Designing a nanobody against a bacterial thioesterase

Target, a bacterial thioesterase: MKAELRPGLTFSWQYTVPPKATVPRLYDDIPGCPEMPDVLATGYMVGIMECACLQMLREHLDWPREQSLGTLVSFSHLAPTPPGMTVTVKGQLVEVDGRRLRFELSAWDGEDKISEGVHERHLIDAGRFNEKVAAKAARQHKHA

Starting nanobody, numbered sequentially along the chain: EVQLVESGGGLVQAGGSLRLSCVASGIAISDVIMAWYRQPPGNERDWVATISRRRISYADSVKGRFTVSRDNAKNTLYLQMNSLEPEDTATYYCWDLFSDIWGQGTLVTVSS

A model of the two together, with the target as the first chain:
């Protein structure tokens, strides 16, 4: 850990919504989705909120050896955002309980508040996690 | 425009209580993430507590002694401080996460 993770830490991150982030573009192979409005998909917005936390964690963890995994997302999606607009995410680390982290987050697209909620992450060792994933993948081949 | 005005600070004996107020305008406090911070003399600003729509989080140093609440009708955030100690002496600020707007602060002095 390069810098201490203490409750009360705040962060801000901006991300300009690319055309690929809209429902019809993300899910162009799912029936009905190409016909949906061309605005920021809720799932992509959740990813943006998660990535804001990751930008702060890169400054505090021994990256990439120390990593984190998302374990809970609970976000509203309050307003539509067309591609080309810049989303600002602001957050605060509000709890550190061993390896579990909890964040409060809010997002604004320059016109409207688009999201608010809580996110939880668990700190991990990347090497050990990758070994567990590889073992899981190997078990699938036993049944072929 | 967001504005935050703290009040209620003063001199208090150790073991005493104070309630701080933060009157907000330009935002509805029920819909935002807000926090209390404090800055002891000659030190950096320390986080005290955060309130969101459905959750309240406290710094370990104040848990059980301090309580955050709000009055949506008055658009006012409160910090109830009980069992005050000399190390609680600080200027206390309310803060809105998203606008990054701070109040001007209210001084709390706890004498031994």
């Amino acid at each position: 850990m390069k810098a201490e993770l203490r409750p009360g830490l705040t962060f801000s991150w901006q991300y300009t919504v690319p055309p690929k982030a809209t429902v019809p573009r993300l899910y162009d192979d799912i029936p009905g989705c190409p016909e949906m409005p061309d605005v920021l998909a809720t799932g992509y917005m959740v990813g943006i909120m998660e990535c804001a936390c990751l930008q702060m964690l890169r400054e505090h963890l021994d990256w990439p050896r120390e990593q984190s995994l998302g374990t809970l997302v609970s976000f509203s999606h309050l307003a539509p955002t067309p591609p080309g607009m810049t989303v600002t995410v602001k957050g605060q680390l509000v709890e550190v309980d061993g390896r579990r982290l909890r964040f409060e987050l809010s997002a604004w697209d320059g016109e409207d508040k688009i999201s608010e909620g809580v996110h939880e992450r668990h700190l991990i060792d990347a090497g050990r996690f990758n070994e567990k994933v590889a073992a899981k993948a190997a078990r699938q081949h036993k049944h072929a | 425009e967001v504005q935050l005005v703290e009040s209620g600070g003063g001199l208090v004996q150790a073991g005493g209580s104070l309630r701080l107020s933060c009157v907000a305008s330009g935002i509805a406090i029920s819909d935002v993430i807000m926090a209390w911070y404090r800055q002891p003399p000659g030190n950096e600003r320390d986080w005290v507590a955060t309130i969101s729509r459905r959750r309240i989080s406290y710094a370990d140093s104040v848990k059980g002694r301090f309580t955050v609440s709000r009055d949506n009708a008055k658009n006012t955030l409160y910090l109830q401080m009980n069992s005050l100690e000399p190390e609680d002496t600080a200027t206390y600020y309310c803060w809105d996460l998203f606008s990054d707007i701070w109040g001007q602060g209210t001084l709390v002095t706890v004498s031994s």

All structures and binding changes here are computed predictions, not laboratory measurements.

Binder T50 hydrogen-bonds to target Q92 and rests against target V94. What does T50H do? It is predicted to weaken binding greatly, so the starting design remains the parent, the best design so far on which each step builds. The variant cannot be placed reliably on the target. A histidine ring may be too bulky for the space that threonine fills.

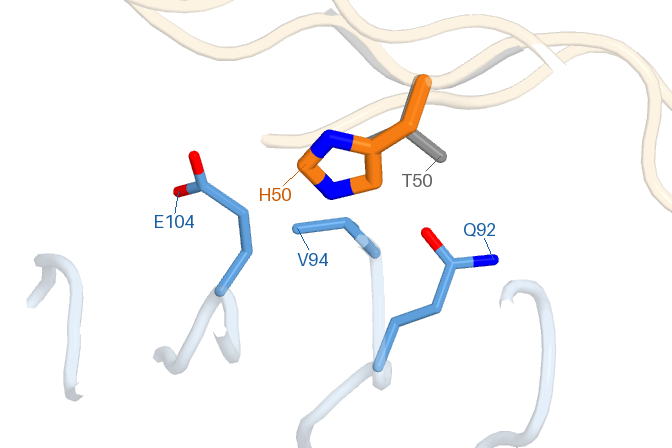
T50H laid onto the parent's pose, with the old side chain gray, the new one orange and target Q92, V94 and E104 blue. In every panel, a dashed line is a polar contact in that particular model; the discussion ignores those that don't recur across predictions.

The backbone of binder D31 hydrogen-bonds to target K113, and binder I33 lies against target E104, L105 and E116. How do D31E and I33V fare together? The pair ranks worse and is dropped. E31 keeps the backbone bond, while V33 only grazes target S106 and E116. Looser packing by the smaller valine is a plausible cause, though neither edit is tested alone.

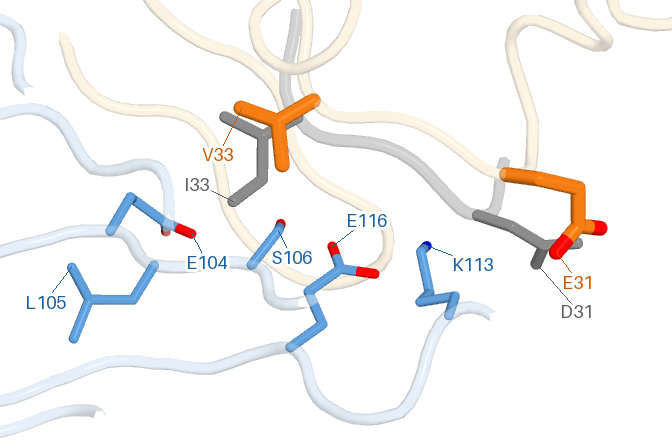
D31E and I33V with target E104, L105, S106, K113 and E116.

Binder F98 contacts target T88, K90, S106, A107 and W108, with a backbone hydrogen bond to K90, while binder S99 has no consistent partner. What follows from F98P with S99G? The variant scores far below the parent and has no dependable placement. Proline restricts the backbone and glycine loosens it, so either could distort this loop, CDR3, besides the loss of the aromatic ring.

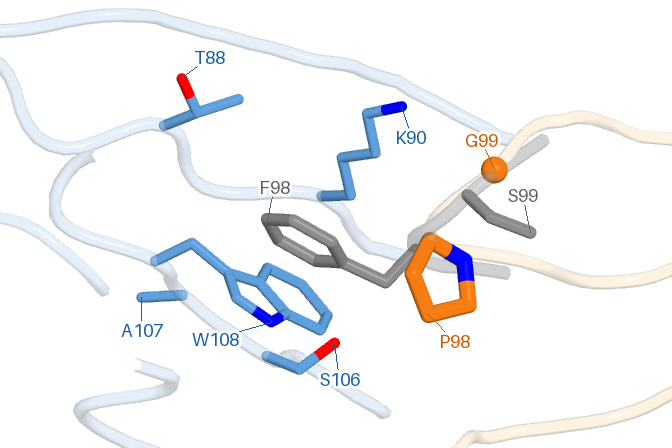
F98P and S99G with target T88, K90, S106, A107 and W108.

What if F98V and S99V instead replace that ring beside target W108 and the uninvolved serine? Predicted binding diminishes sharply, and the parent stays. The bound arrangement is again uncertain. Short, branched valines may neither cover the ring's patch nor suit the loop's shape, but their separate effects are unknown.

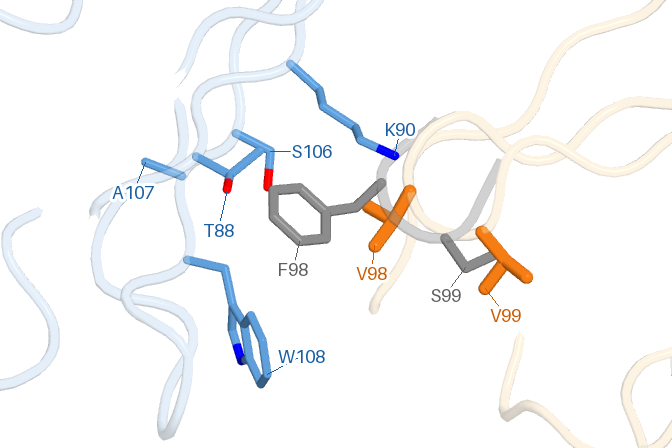
F98V and S99V with target T88, K90, S106, A107 and W108.

Binder R53 sits close to another positive charge, target K113. How does R53L compare? It ranks worse and is set aside. L53 leans on target E116, and binder F98 loses contact with target S106. Removing the like charge is not enough, perhaps because arginine suits the neighborhood of the acidic target E116 better than leucine does.

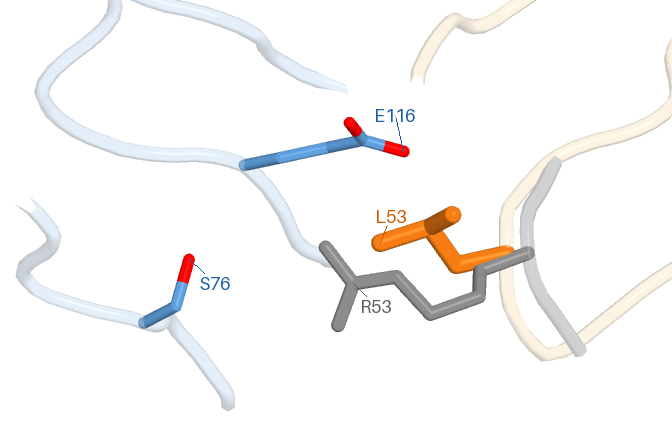
R53L with target S76 and E116.

Binder F98 spans the target patch from T88 and K90 across to W108. What happens with F98H alone? This edit is predicted to strengthen binding and joins the parent. H98 touches less of the patch, but keeps the backbone bond to target K90 and both rests against and hydrogen-bonds to target W108. Histidine probably fits because it adds polarity while remaining a flat ring.

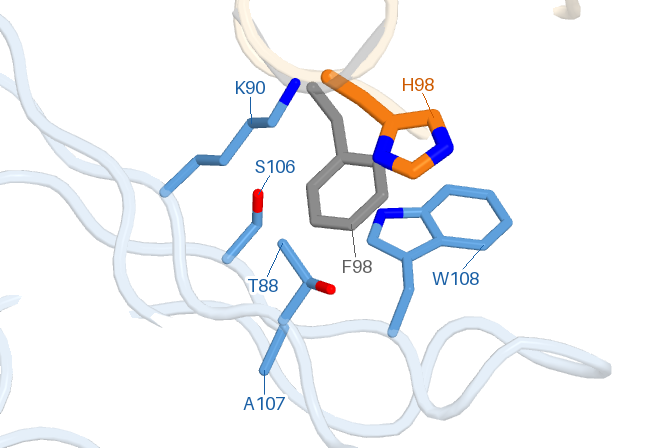
F98H with target T88, K90, S106, A107 and W108.

In the new parent, binder T50 touches and hydrogen-bonds to target Q92. Where does T50I rank? It ranks far worse, with no trustworthy placement, and T50 stays. Isoleucine keeps threonine's branching but adds bulk and lacks the hydroxyl. Together with T50H, this suggests that the site needs a side chain that is both small and able to hydrogen-bond.

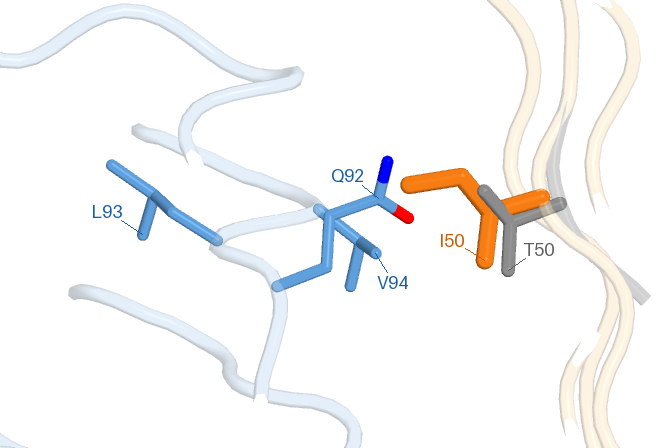
T50I laid onto the parent's pose, with target Q92, L93 and V94.

Binder S99 now brushes target K90. Does S99N change anything? It is predicted to diminish binding and is not kept. N99 makes no lasting contact with the target, and so small a change in contacts does not clearly explain the result.

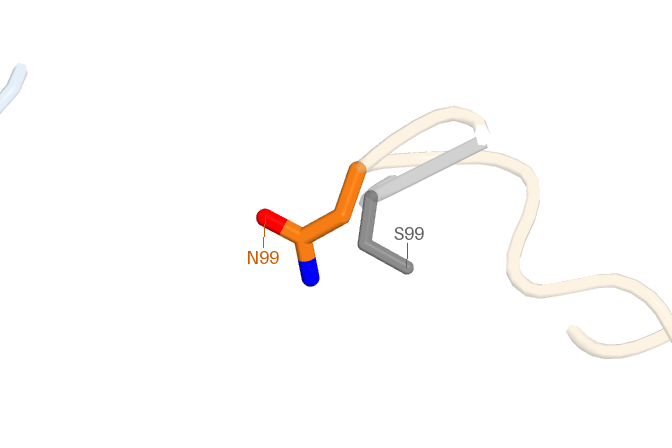
S99N, with no target residue near enough to be drawn.

Binder S57 sits against target V94. What is the effect of S57Y? It is predicted to boost binding and is carried forward with H98. Y57 reaches across target V94, E95, R102 and E104 and hydrogen-bonds to E104. Binder R53 gains packing and a salt bridge with target E116, and binder S52 settles against target E104, although binder I33 and W47 lose some contact. The ring likely covers strand surface beyond serine's reach while still offering a hydroxyl.

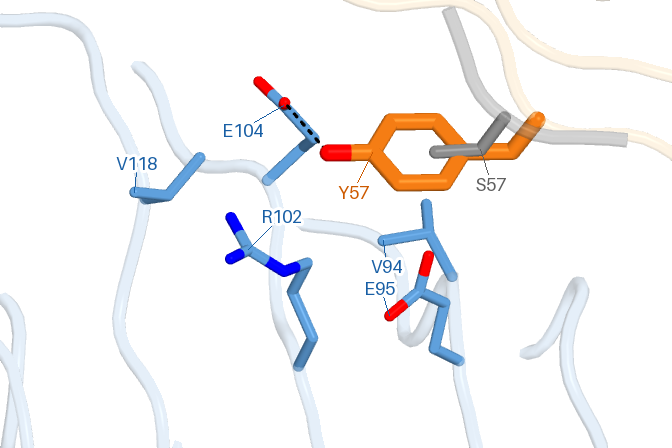
S57Y with target V94, E95, R102, E104 and V118.

Binder L97 lies over target K90 and G91. How does L97E fare? It scores far below the parent and cannot be positioned with confidence. Glutamate might seem a partner for lysine, but leucine probably covers the lysine's hydrocarbon stem and the bare glycine, where burying a charge would be costly.

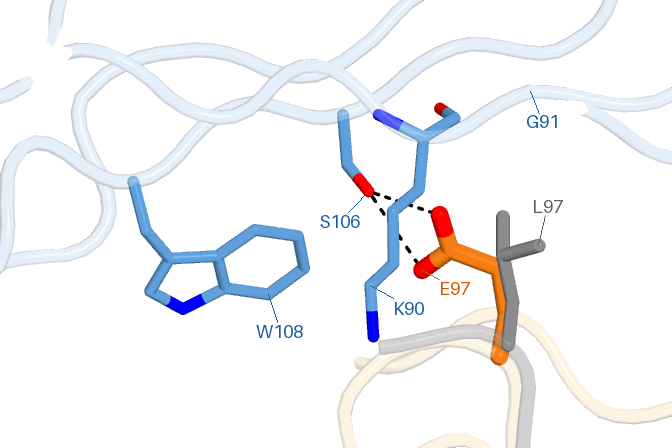
L97E with target K90, G91, S106 and W108.

What does L97T do at that same contact with target K90 and G91? It too is predicted to weaken binding greatly, so L97 remains. T97 makes only glancing contact with target K90, S106 and W108. Threonine is uncharged, but seems too short to fill leucine's space.

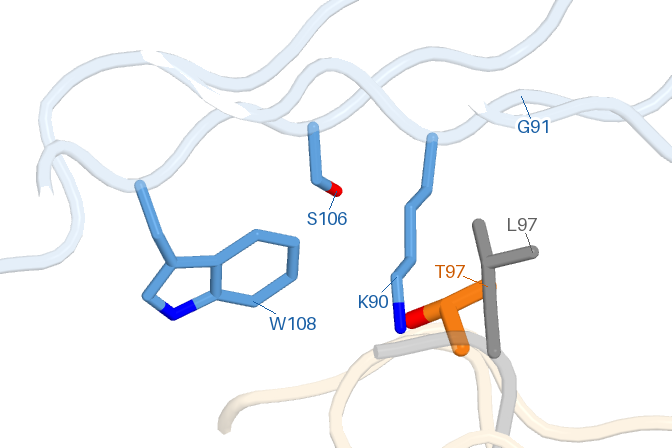
L97T with target K90, G91, S106 and W108.

Binder Y57 covers target V94, E95, R102 and E104, while binder H98 meets target W108 and has a backbone bond to target K90. What comes of Y57W with H98R? This step ranks far worse, gives no reliable complex and is discarded. Tryptophan is larger and lacks tyrosine's hydroxyl, and arginine would bring a positive charge near target K90. Either or both could be responsible.

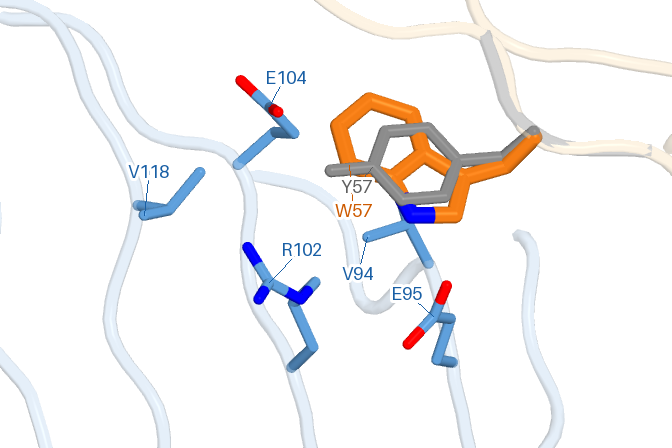
Y57W laid onto the parent's pose, with target V94, E95, R102, E104 and V118.

Binder S52 touches and hydrogen-bonds to target E104. How does S52H compare? It scores about level with the parent and is not adopted. H52 contacts and hydrogen-bonds to both target E104 and E116. Binder R55 gains a salt bridge to target E104 and contact with target V118, while binder R53 loses its packing against target E116. The gains and costs may cancel, so a richer set of contacts need not rank better.

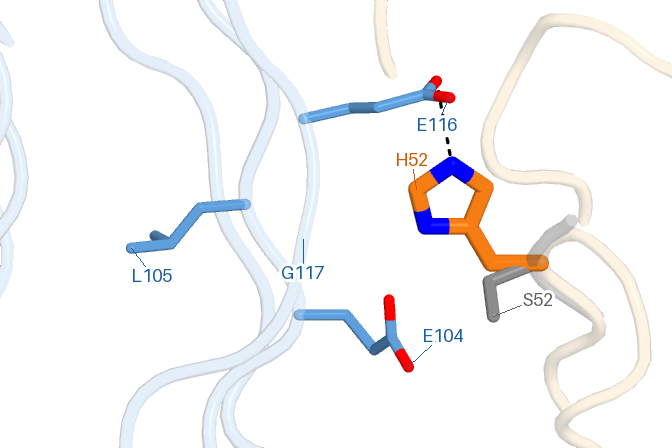
S52H with target E104, L105, E116 and G117.

Binder V32 has no regular target contact, and binder D100 only skims target K90. What do V32H and D100E do together? The pair scores above the parent, and both edits are kept. H32 rests against target W108, while E100 lies along target K90 and forms a salt bridge with it. Binder R55 also engages target E104 and V118, and binder Y57 gains a hydrogen bond to target R102. Glutamate's longer reach and the added ring may both help, but neither can be credited alone.

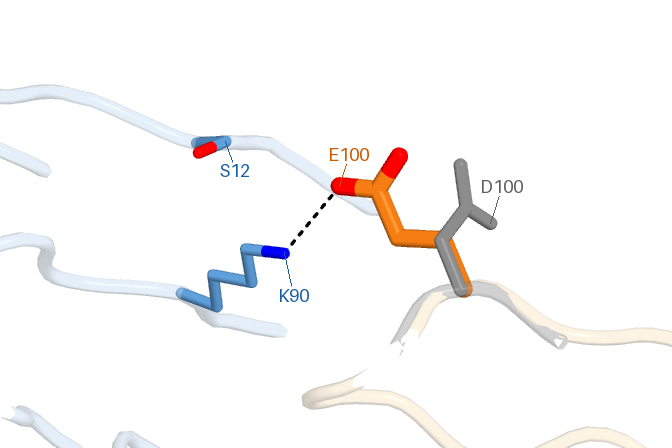
D100E with target S12 and K90.

Binder D31 still has its backbone hydrogen bond to target K113. Does reversing the charge with D31R matter? Predicted binding is essentially unchanged, and the parent keeps D31. R31 makes the same bond, although the binder loses its R55 salt bridge to target E104 and its Y57 bond to target R102. A contact made through the backbone probably depends little on the side chain.

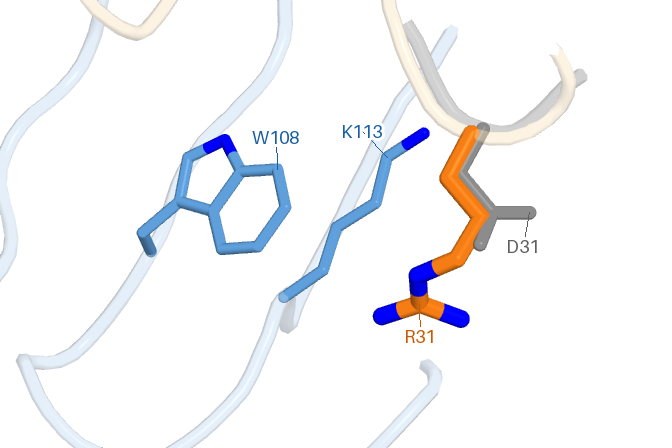
D31R with target W108 and K113.

Binder Y57 lies across target V94, E95, R102 and E104, hydrogen-bonding to R102 and E104. Where does Y57L rank? It ranks worse, so tyrosine stays. L57 touches only target V94 and E104 and forms no hydrogen bonds, and binder S52 loses its bond to target E104. Hydrophobic bulk alone appears not to replace a ring with a polar tip.

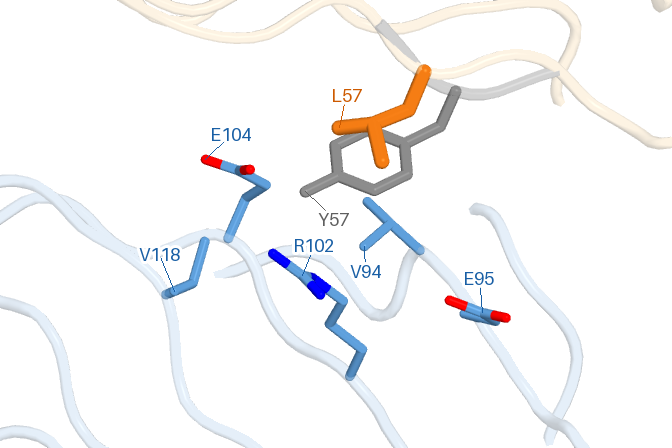
Y57L with target V94, E95, R102, E104 and V118.

Binder L97 now nestles among target T10, K90 and G91. What happens with L97F? Binding is predicted to diminish greatly, and the edit is dropped. F97 contacts target T10, G91 and Q92 but no longer K90, and binder T50 loses its packing against target Q92 and V94. The larger ring may crowd this area, which suggests that leucine's shape matters as well as its nonpolar character.

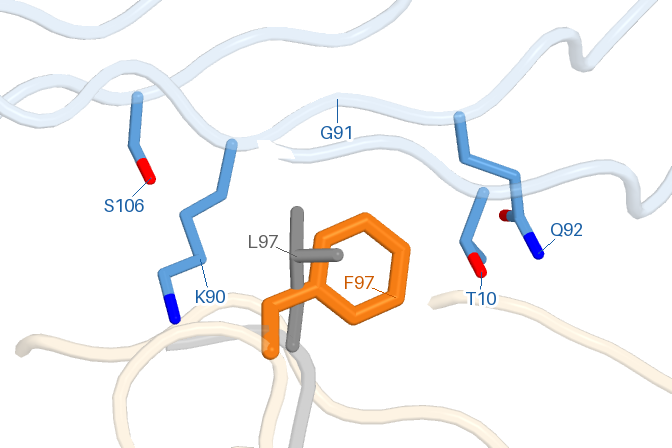
L97F with target T10, K90, G91, Q92 and S106.

The best design overall carries V32H, S57Y, F98H and D100E. It ranks far better than the start, and its interface is predicted with confidence.

Final nanobody: EVQLVESGGGLVQAGGSLRLSCVASGIAISDHIMAWYRQPPGNERDWVATISRRRIYYADSVKGRFTVSRDNAKNTLYLQMNSLEPEDTATYYCWDLHSEIWGQGTLVTVSS

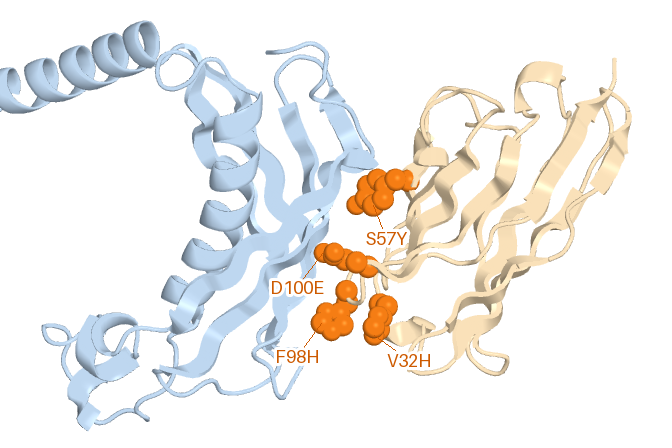
The whole final complex, with the target pale blue, the binder pale orange and side chains that differ from the start as orange spheres.

The predictions favor a binder that fits closely against the target's strands around K90 to V94. They call for a small hydrogen-bonding threonine at binder position 50, facing target Q92, and a medium-sized nonpolar leucine at binder position 97, over target K90 and G91. Binder Y37, W47 and W95 also contact the target around P7, G8 and T10, but are untested.

Around this center, the predictions favor polar rings: tyrosine at binder position 57 across target R102 and E104, and histidine at binder position 98 against target W108. Binder H32 and E100, meeting target W108 and K90 respectively, are favored as a pair. Binder R53, S99 and probably I33 are best retained, while binder positions 31 and 52 show some tolerance. The changes to avoid are added bulk at binder position 50, an acidic, shorter or aromatic residue at 97, and paired edits that remove the aromatic ring at 98.